An antibody Fv against a head-tail connector protein, one variant at a time

The target is a head-tail connector protein from an uncultured Alistipes species, possibly one domain of it: MMETPTPAFVTLTQLKRQCNVDYDDDDETLLAMGAAAEDTVIRMTNRPVAELVEAGDGRLPASLAQAVLILAGGFYAKREPDATLADVEWLIRPWQAI

The starting antibody Fv, a VH and a VL each numbered sequentially from its first residue: VH: QVQLVQSGAEVKKPGSSVKVSCKASGGSSDDYGPSWVRQAPGQGLEWMGGIDLLDGITNYAQKFQGRVTITADESTSTAYMELSSLRSEDTAVYYCARELPDTNVFQFWGQGTLVTVSS VL: DIVMTQSPDSLAVSLGERATINCKSSQSLLNPRYQSNRLAWYQQKPGQPPKLLIYWASIRRSGVPDRFSGSGSGTDFTLTISSLQAEDVAVYYCQQTLSTHRTFGQGTKVEIK

Here is the predicted structure of the unmutated complex.
Amino acid sequence: MMETPTPAFVTLTQLKRQCNVDYDDDDETLLAMGAAAEDTVIRMTNRPVAELVEAGDGRLPASLAQAVLILAGGFYAKREPDATLADVEWLIRPWQAI
Amino acid sequence: QVQLVQSGAEVKKPGSSVKVSCKASGGSSDDYGPSWVRQAPGQGLEWMGGIDLLDGITNYAQKFQGRVTITADESTSTAYMELSSLRSEDTAVYYCARELPDTNVFQFWGQGTLVTVSS
Amino acid sequence: DIVMTQSPDSLAVSLGERATINCKSSQSLLNPRYQSNRLAWYQQKPGQPPKLLIYWASIRRSGVPDRFSGSGSGTDFTLTISSLQAEDVAVYYCQQTLSTHRTFGQGTKVEIK
Repeated sequence: MMETPTPAFVTLTQLKRQCNVDYDDDDETLLAMGAAAEDTVIRMTNRPVAELVEAGDGRLPASLAQAVLILAGGFYAKREPDATLADVEWLIRPWQAI
Repeated sequence: QVQLVQSGAEVKKPGSSVKVSCKASGGSSDDYGPSWVRQAPGQGLEWMGGIDLLDGITNYAQKFQGRVTITADESTSTAYMELSSLRSEDTAVYYCARELPDTNVFQFWGQGTLVTVSS
Repeated sequence: DIVMTQSPDSLAVSLGERATINCKSSQSLLNPRYQSNRLAWYQQKPGQPPKLLIYWASIRRSGVPDRFSGSGSGTDFTLTISSLQAEDVAVYYCQQTLSTHRTFGQGTKVEIK
């Protein structure tokens, strides 16, 4: 069976903190929304993931990680896209390829 | 900058147990799942197991399943590895290593703890 | 468990020459999420703990000299030292990081010829 998609860079703890969740019932939902937000943010940079990870010395750069958390929080708050890409674009823009 | 400091060398008799500690200092990290790697004299690296602080799950190499217990005390930033039913072939340097959760690599290593098992 | 096999077991190379170390895995290390090959390379000098050199097969850790490079994908990987220096005498290990049960290659000792 396929398991719930899991983000590569943000953690369940970070997602729960972002969404102000202190119980476990939504863990699968939070992970799925985190993974979706992560893919969206990384795609917006138009850079290979390897370049981003190299720049962060083995981690996703902090502004991108924050953008992922904000976007996932918007998804979670209404179970639909609440945060727009415009809400996080300023965090991503420094990492976009020219 | 994170530093990992391990407890000192130990000499043990066959059949006994050893518990090695690994204290992290410096930097700040919410996710710190030490792995334990050993190296017998003149031999290669052997992963023993680790703990995933994201979900609290421990994983052990099949060879050590049932003899190794890995724990962590987040309040003191200290991890422990206990190996029971010691044999002479357990003589090795035992390393703790800190894994970066993003890439799952061992970026930081302790200084190593020599455990000698002899009668 | 994923078996990691290095070749050669030892290698003697003249100063300034190229050293090439191979690592094979018993199954693909490609994670389809971001097309990342979950393989790391470590250097270990006598009396020291291992030091991370390369991760995700080809990404050099910050501070690692440019002469070290990693390549390969799937099951076949290579560590290359383009111009061997005296301080590069060490044992090199590959490690797969795809499975939670981490496994290392047996190591390759690099010496000066």

Every structure and every outcome described here was computed; nobody has made these proteins or tested them for binding.

The first variant carries four substitutions: phenylalanine in place of Leu54 in CDR-H2 of VH, and, in VL, lysine in place of Arg33 in CDR-L1, aspartate in place of Ile59 and glycine in place of Ser62, both in CDR-L2. It ranks worse than the starting design, which remains the working design. There, VH Leu54 lies against target Thr11, VL Arg33 forms salt bridges with target Glu38 and Asp39, VL Ile59 rests on target Ala50 and Glu54, and the backbone of VL Ser62 hydrogen-bonds to target Asp57. None of the four replacements settles into a reliable modelled position. Aspartate at 59 would put a negative charge beside Glu54, a likely handicap, but the four effects cannot be separated.

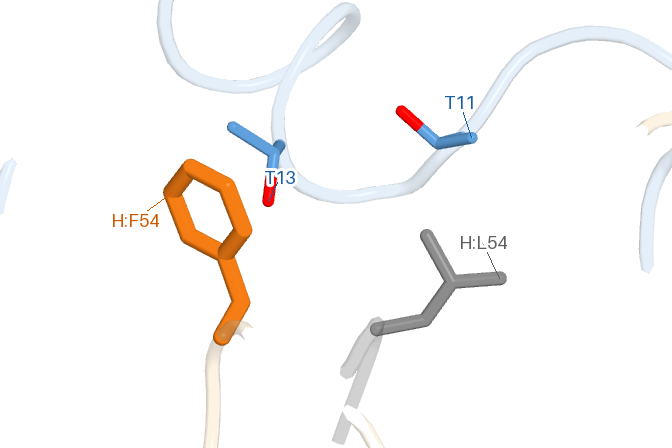
Phenylalanine (orange) in place of VH Leu54 (gray), with target Thr11 and Thr13 in blue. Only one of the repeated predictions is pictured each time, with dashes for its possible hydrogen bonds; the text counts only contacts that most of the models share.

The next variant combines methionine in place of VH Leu100 in CDR-H3 with three VL substitutions: arginine in place of Tyr34 in CDR-L1, leucine in place of Tyr55 in the framework just before CDR-L2, and proline in place of Ser62. The modelled interface deteriorates, and the working design stays as it was. In it, VH Leu100 covers target Gly58. VL Tyr34 sits among target Ala8, Phe9, Ile42 and Val49 and hydrogen-bonds to Glu38 and Asp39, while the side chain of VL Tyr55 hydrogen-bonds to the backbone of target Val53 and Gly58. The new side chains are not placed with confidence. Leucine has no hydroxyl with which to replace the bonds of Tyr55, which may be part of the loss.

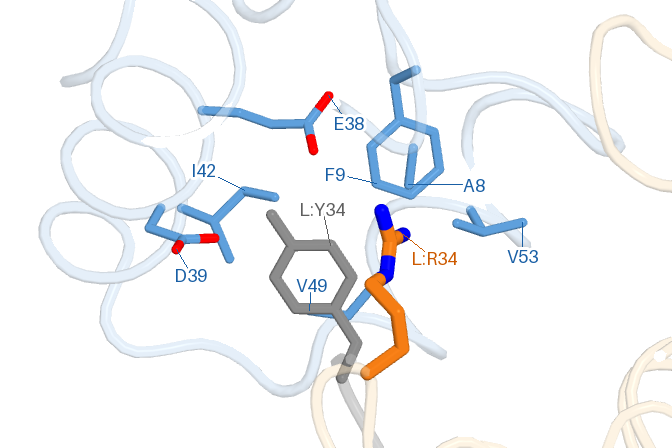
Arginine in place of VL Tyr34, shown with target Phe9, Glu38, Asp39 and Val49.

A single substitution follows, glutamate in place of VH Tyr32 in CDR-H1. It is predicted to be deleterious, so the tyrosine stays. At this stage Tyr32 has no steady contact with the target, and the model gives no dependable position for the glutamate either. The change swaps a large aromatic side chain for a charged one, but the contacts do not explain why that should matter here.

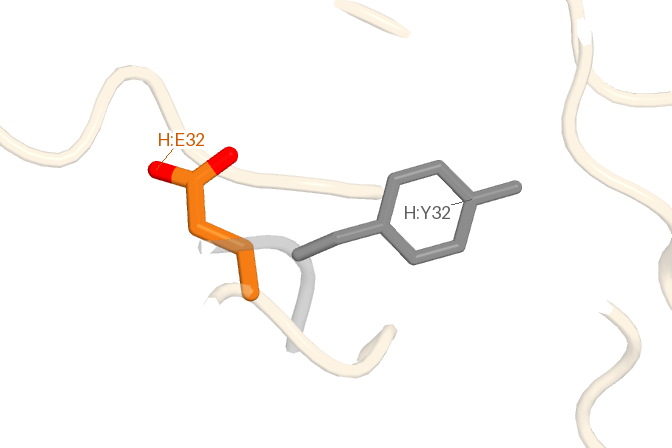
Glutamate in place of VH Tyr32, with no target residue close enough to be drawn.

Four substitutions come together in the next variant: arginine in place of VH Thr103 in CDR-H3, and, in VL, serine in place of Tyr34, phenylalanine in place of Tyr55 and leucine in place of Arg61 in CDR-L2. This variant ranks worse than the working design, which is kept. VH Thr103 fits against target Gly58 and its side chain hydrogen-bonds to that residue's backbone; VL Arg61 only grazes target Asp57. Contacts for the replacements cannot be read with confidence. Serine is far too small to cover the nonpolar surface that Tyr34 covers, which may contribute, though the blame cannot be assigned to any one change.

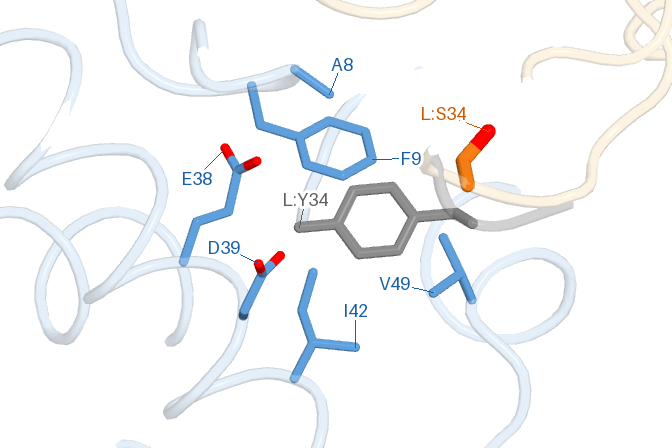
Serine in place of VL Tyr34, shown with target Ala8, Phe9, Glu38, Asp39 and Val49.

Asparagine in place of VH Gln107 in CDR-H3 is next, joined in VL by arginine in place of Tyr34, aspartate in place of Tyr55 and lysine in place of Arg60 in CDR-L2. The combination is predicted to weaken binding, and the working design does not change. VH Gln107 makes only marginal contact with target Asp57, and VL Arg60 has no steady partner, so the better-connected residues exchanged are the two tyrosines. Both give up an aromatic ring that rests on nonpolar target surface, a plausible source of the loss. With four changes made at once, that remains a guess.

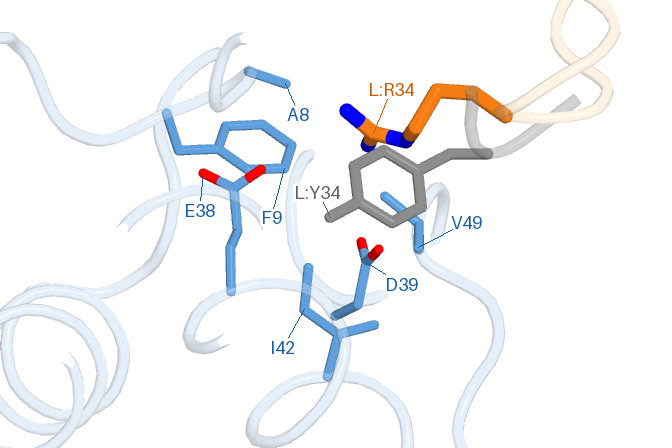
Arginine in place of VL Tyr34, in the variant that also changes VL Tyr55, with target Ala8, Phe9, Glu38 and Asp39.

The next variant has one substitution, asparagine in place of VH Asp55 in CDR-H2. It ranks worse, and Asp55 is retained. The two side chains are close in size, and the main difference is the lost negative charge. Yet Asp55 has no steady contact with the target, and the asparagine gains none that can be trusted, so the interface offers no explanation.

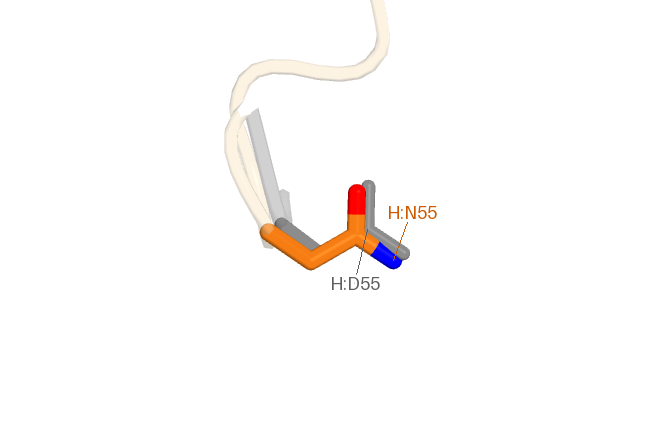
Asparagine in place of VH Asp55, with no target residue close enough to be drawn.

Threonine in place of VL Ile59 in CDR-L2 is tried alone. The modelled interface deteriorates, and isoleucine remains in the working design. Ile59 rests on target Ala50 and on Glu54, whereas the threonine has no clearly defined contact. Threonine is smaller and more polar, so it probably covers Ala50 less well. Because nothing else changes, the predicted loss belongs to this position.

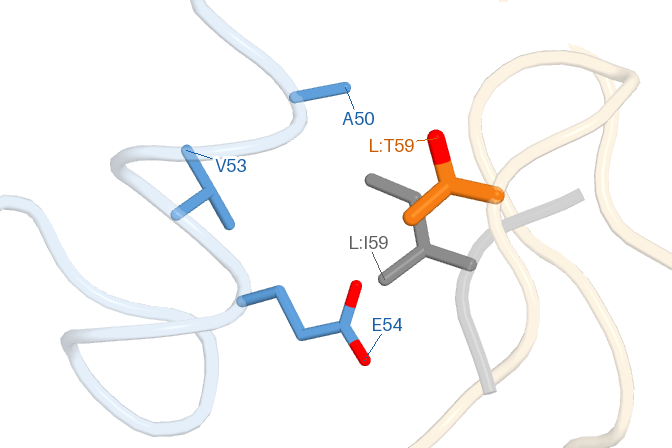
Threonine in place of VL Ile59, shown with target Ala50, Val53 and Glu54.

Another fourfold variant has glutamate in place of VH Asp102 in CDR-H3, with phenylalanine in place of Arg33, proline in place of Tyr34 and phenylalanine in place of Tyr55 in VL. It is predicted to be deleterious, and none of the four is carried forward. VH Asp102 forms a salt bridge with target Arg59, touches Phe9 and hydrogen-bonds through its side chain to the backbone of Leu60. On the VL side, phenylalanine at 33 has no charge to offer Glu38 and Asp39, which may cost the variant something. No replacement is confidently placed, and the separate contributions stay unknown.

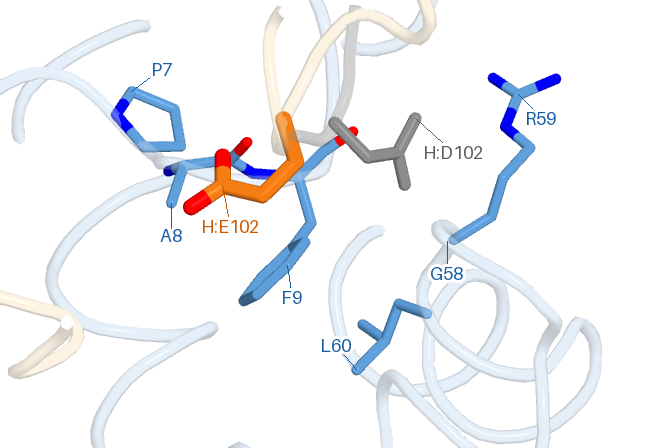
Glutamate in place of VH Asp102, shown with target Phe9, Arg59 and Leu60.

Histidine in place of VL Tyr55 is the only change in the next variant. It ranks worse, and the tyrosine stays. Tyr55 lies against target Val53 and Gly58 and hydrogen-bonds through its side chain to the backbone of both. Histidine is also aromatic and polar, but it is smaller and lacks the hydroxyl, which probably leaves it unable to stand in for tyrosine. Its own contacts are not resolved with confidence.

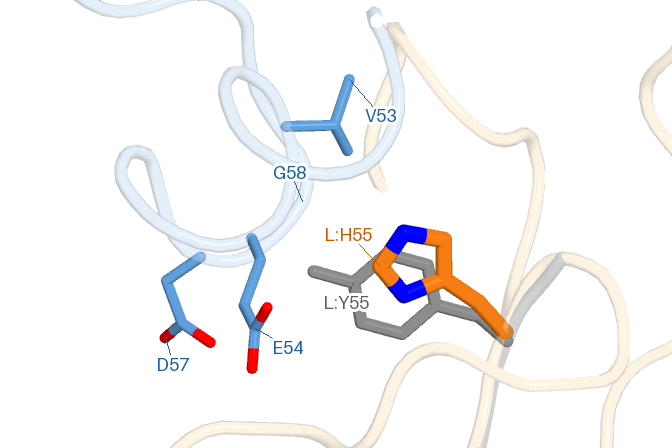
Histidine in place of VL Tyr55, shown with target Val53, Asp57 and Gly58.

The next variant brings together valine in place of VH Leu54, valine in place of VH Pro101, glycine in place of VH Asp102 and lysine in place of VL Arg61. It ranks better than the starting design and becomes the working design. VH Val54 now lies against target Leu12 instead of Thr11, and VH Val101 reaches Phe9 and Thr11 where the proline only brushed Ala8 and Arg59. VH Gly102 gives up the salt bridge with Arg59 but forms a backbone-to-backbone hydrogen bond with Ala8. VL Lys61 makes a salt bridge with target Asp57, an opposite-charge pairing that may help. Which of the four matters most is not known.

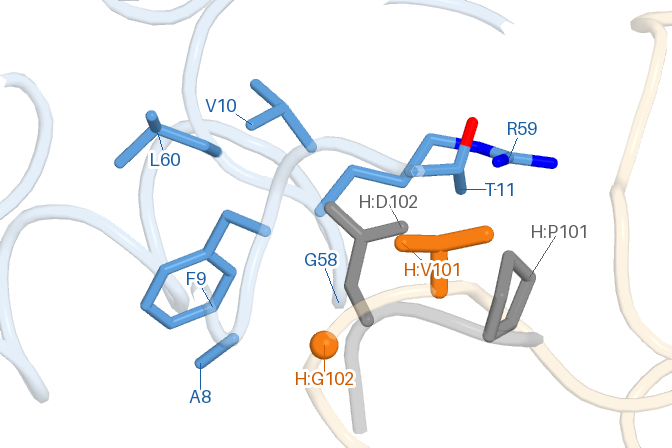
Valine in place of VH Pro101 and glycine in place of VH Asp102, shown with target Ala8, Phe9, Thr11 and Arg59.

Starting from this new working design, the next variant has leucine in place of VH Gly102. It is predicted to weaken binding, and the glycine is kept. The modelled backbone bond between Gly102 and target Ala8 is not reliably reproduced. Glycine has no side chain, so the bulk of leucine may disturb this close approach.

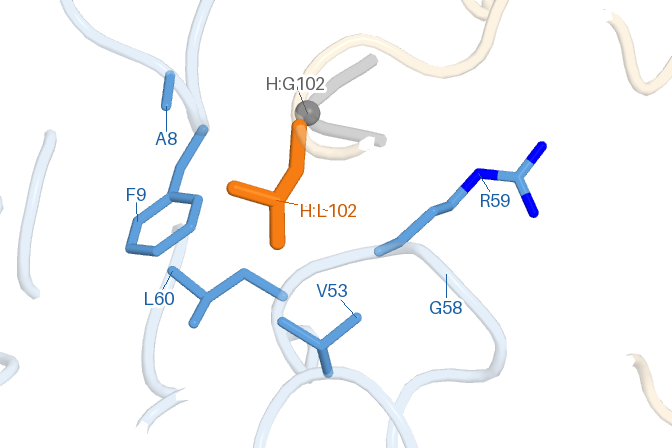
Leucine in place of VH Gly102, shown with target Ala8, Phe9 and Val53.

Tyrosine in place of VL Ser62 in CDR-L2 comes next, by itself. The variant ranks far worse, and Ser62 stays. In the working design this serine hydrogen-bonds to target Asp57 through both its backbone and its side chain. Tyrosine also carries a hydroxyl, but on a much larger side chain, and size is the likeliest obstacle. The model shows no trustworthy contact for it.

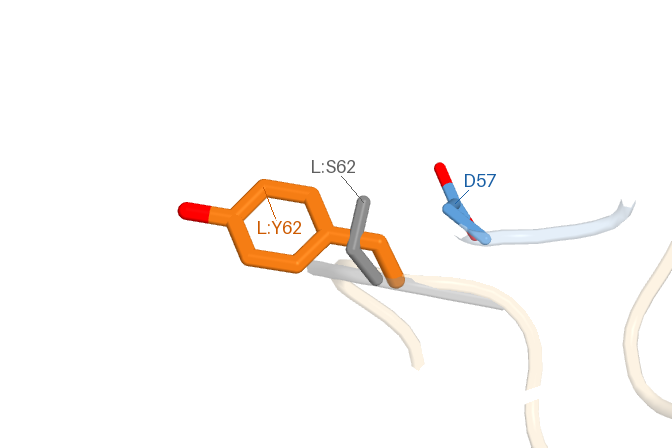
Tyrosine in place of VL Ser62, shown with target Asp57.

At the neighboring position, histidine takes the place of VL Lys61. The modelled interface deteriorates greatly, and lysine is retained. Lys61 lies along target Asp57 and forms a salt bridge with it. Histidine is shorter and usually carries much less positive charge near neutral pH, so it is probably a poorer partner for an aspartate. No dependable contact appears in its place.

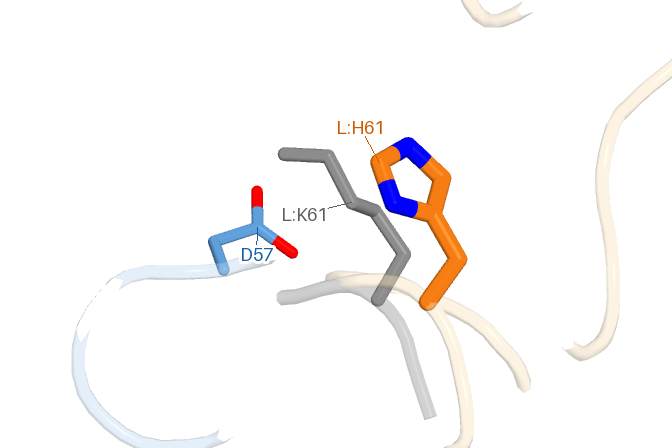
Histidine in place of VL Lys61, shown with target Asp57.

The next variant has threonine in place of VH Ser28 in CDR-H1, isoleucine in place of VH Asp52 and asparagine in place of VH Asp55, both in CDR-H2, and lysine in place of VL Arg33. It is predicted to be strongly deleterious, and the working design is unchanged. The three VH residues have no steady target contact. VL Arg33 does: it forms a salt bridge with target Glu38 and hydrogen-bonds through its side chain to the backbone of Thr6. Lysine keeps the charge but has a differently shaped end group, and may not serve both partners. The size of the loss cannot be pinned on it alone.

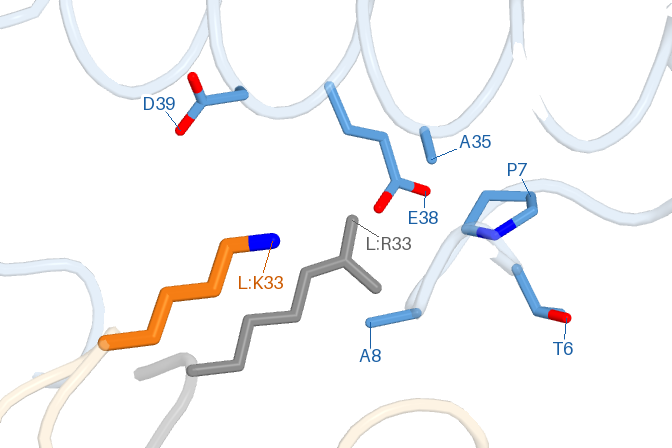
Lysine in place of VL Arg33, shown with target Thr6, Glu38 and Asp39.

Valine in place of VL Ser36 in CDR-L1 is the single substitution in the following variant. It ranks better, and Val36 enters the working design. Ser36 had no steady contact; Val36 comes just within reach of target Ala50, where a nonpolar side chain is a reasonable match. Other modelled contacts appear farther away: VH Val54 meets Pro7 and forms a backbone-to-backbone hydrogen bond with Leu12, and VL Tyr34 again touches Ala8. How a change at 36 would bring these about is unclear.

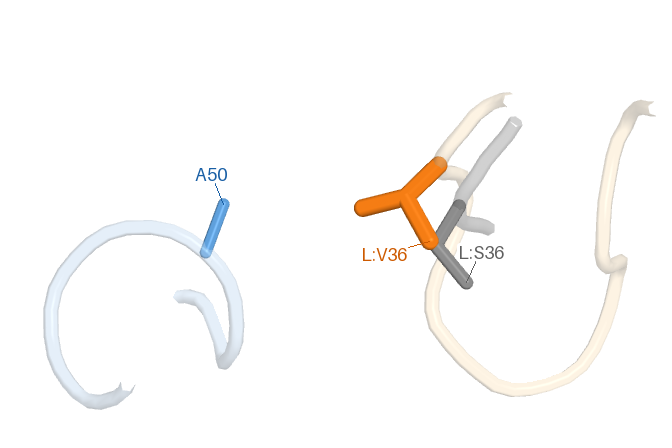
Valine in place of VL Ser36, shown with target Ala50.

Next is proline in place of VH Leu53 in CDR-H2, made on the design that now includes Val36. It is predicted to strengthen binding by a large margin, and Pro53 is carried forward. Its own contact hardly changes, since both residues only skim target Thr11. The gains lie in CDR-H1, where the backbone of VH Asp30 hydrogen-bonds to target Thr11 and VH Tyr32 hydrogen-bonds to Thr13. One hydrogen bond from VL Lys61 to the backbone of Asp57 is lost. The benefit therefore looks indirect, and the contacts do not show how it arises.

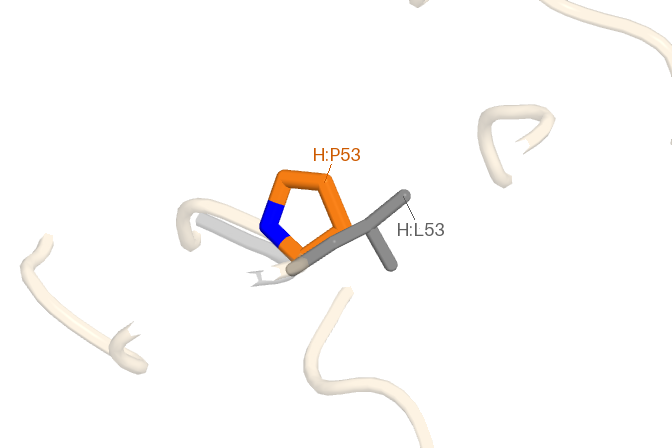
Proline in place of VH Leu53, with no target residue close enough to be drawn.

Leucine in place of VH Gly102 is then made again, this time on the design containing Pro53. The variant ranks far worse, and glycine stays. Here the leucine is clearly placed, against target Ala8, Phe9 and Val53. The backbone bond to Ala8 is gone, however, and VH Val101 no longer touches Thr11. The added nonpolar contact apparently does not make up for what the bulkier side chain displaces.

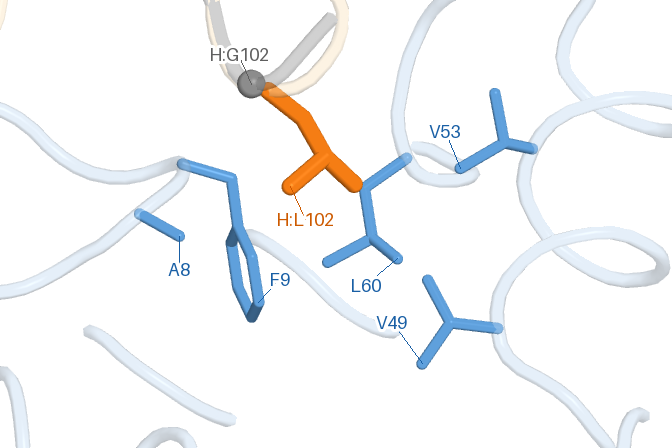
Leucine in place of VH Gly102, on the design with Pro53, shown with target Ala8, Phe9 and Val53.

Tyrosine in place of VH Thr103 in CDR-H3 is another lone substitution. The modelled interface becomes far worse, and threonine is retained. Thr103 fits closely against target Gly58 and hydrogen-bonds through its side chain to the Gly58 backbone. Tyrosine has a hydroxyl too, but is much larger, and there may be no room for it. Its position is not modelled with confidence.

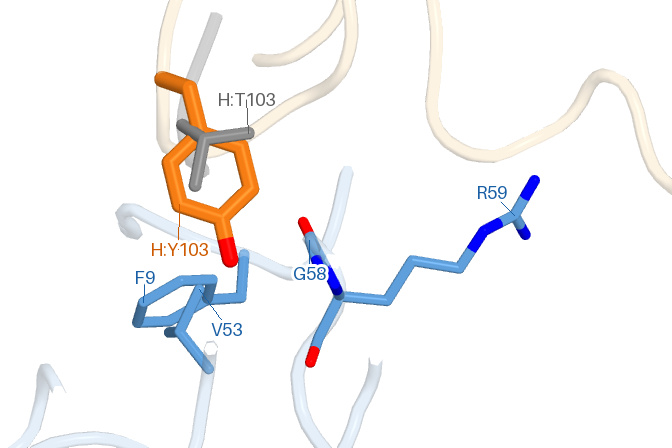
Tyrosine in place of VH Thr103, shown with target Phe9, Val53, Gly58 and Arg59.

The best design overall is thus the one with Pro53, Val54, Val101 and Gly102 in VH and Val36 and Lys61 in VL. It ranks far better than the starting design, and its interface is modelled with confidence: VH: QVQLVQSGAEVKKPGSSVKVSCKASGGSSDDYGPSWVRQAPGQGLEWMGGIDPVDGITNYAQKFQGRVTITADESTSTAYMELSSLRSEDTAVYYCARELVGTNVFQFWGQGTLVTVSS VL: DIVMTQSPDSLAVSLGERATINCKSSQSLLNPRYQVNRLAWYQQKPGQPPKLLIYWASIRKSGVPDRFSGSGSGTDFTLTISSLQAEDVAVYYCQQTLSTHRTFGQGTKVEIK

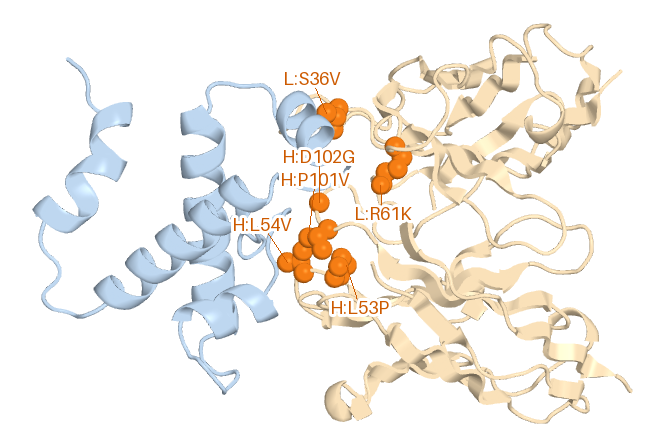
The whole final complex, with the target in pale blue, the binder in pale orange and the side chains that differ from the start as orange spheres.

Taken together, the predictions favor a binder that reads two neighboring parts of this target. Around target Asp57 and Gly58, they favor small or well-matched side chains: serine at VL 62 and threonine at VH 103, each of which loses badly to tyrosine when changed alone, and lysine at VL 61, whose charge suits Asp57 better than histidine does. VL Tyr55 is best left alone, since histidine by itself ranks worse and leucine, phenylalanine and aspartate appear only in weaker combinations. VL Ile59 calls for a nonpolar side chain beside Ala50 and Glu54.

Along target residues 7 to 13, the predictions favor compact nonpolar residues at VH 54 and 101, although these valines arrived together with other changes. Glycine at VH 102 allows a backbone bond to Ala8, and leucine there is worse on two backgrounds. Proline at VH 53 goes with new CDR-H1 contacts, including one from Tyr32. VH Asp30 adds a salt bridge with target Arg17.

An aromatic residue at VL 34, against target Phe9 and Val49, and an arginine at VL 33, facing Asp39, also look worth keeping, but more tentatively, because their replacements were never tried alone. What to avoid is bulk where the chains meet closely, loss of charge opposite Asp57, and the assumption that a residue without contacts is free to change: VH Asp55 touches nothing steadily, yet asparagine there is still predicted to be worse.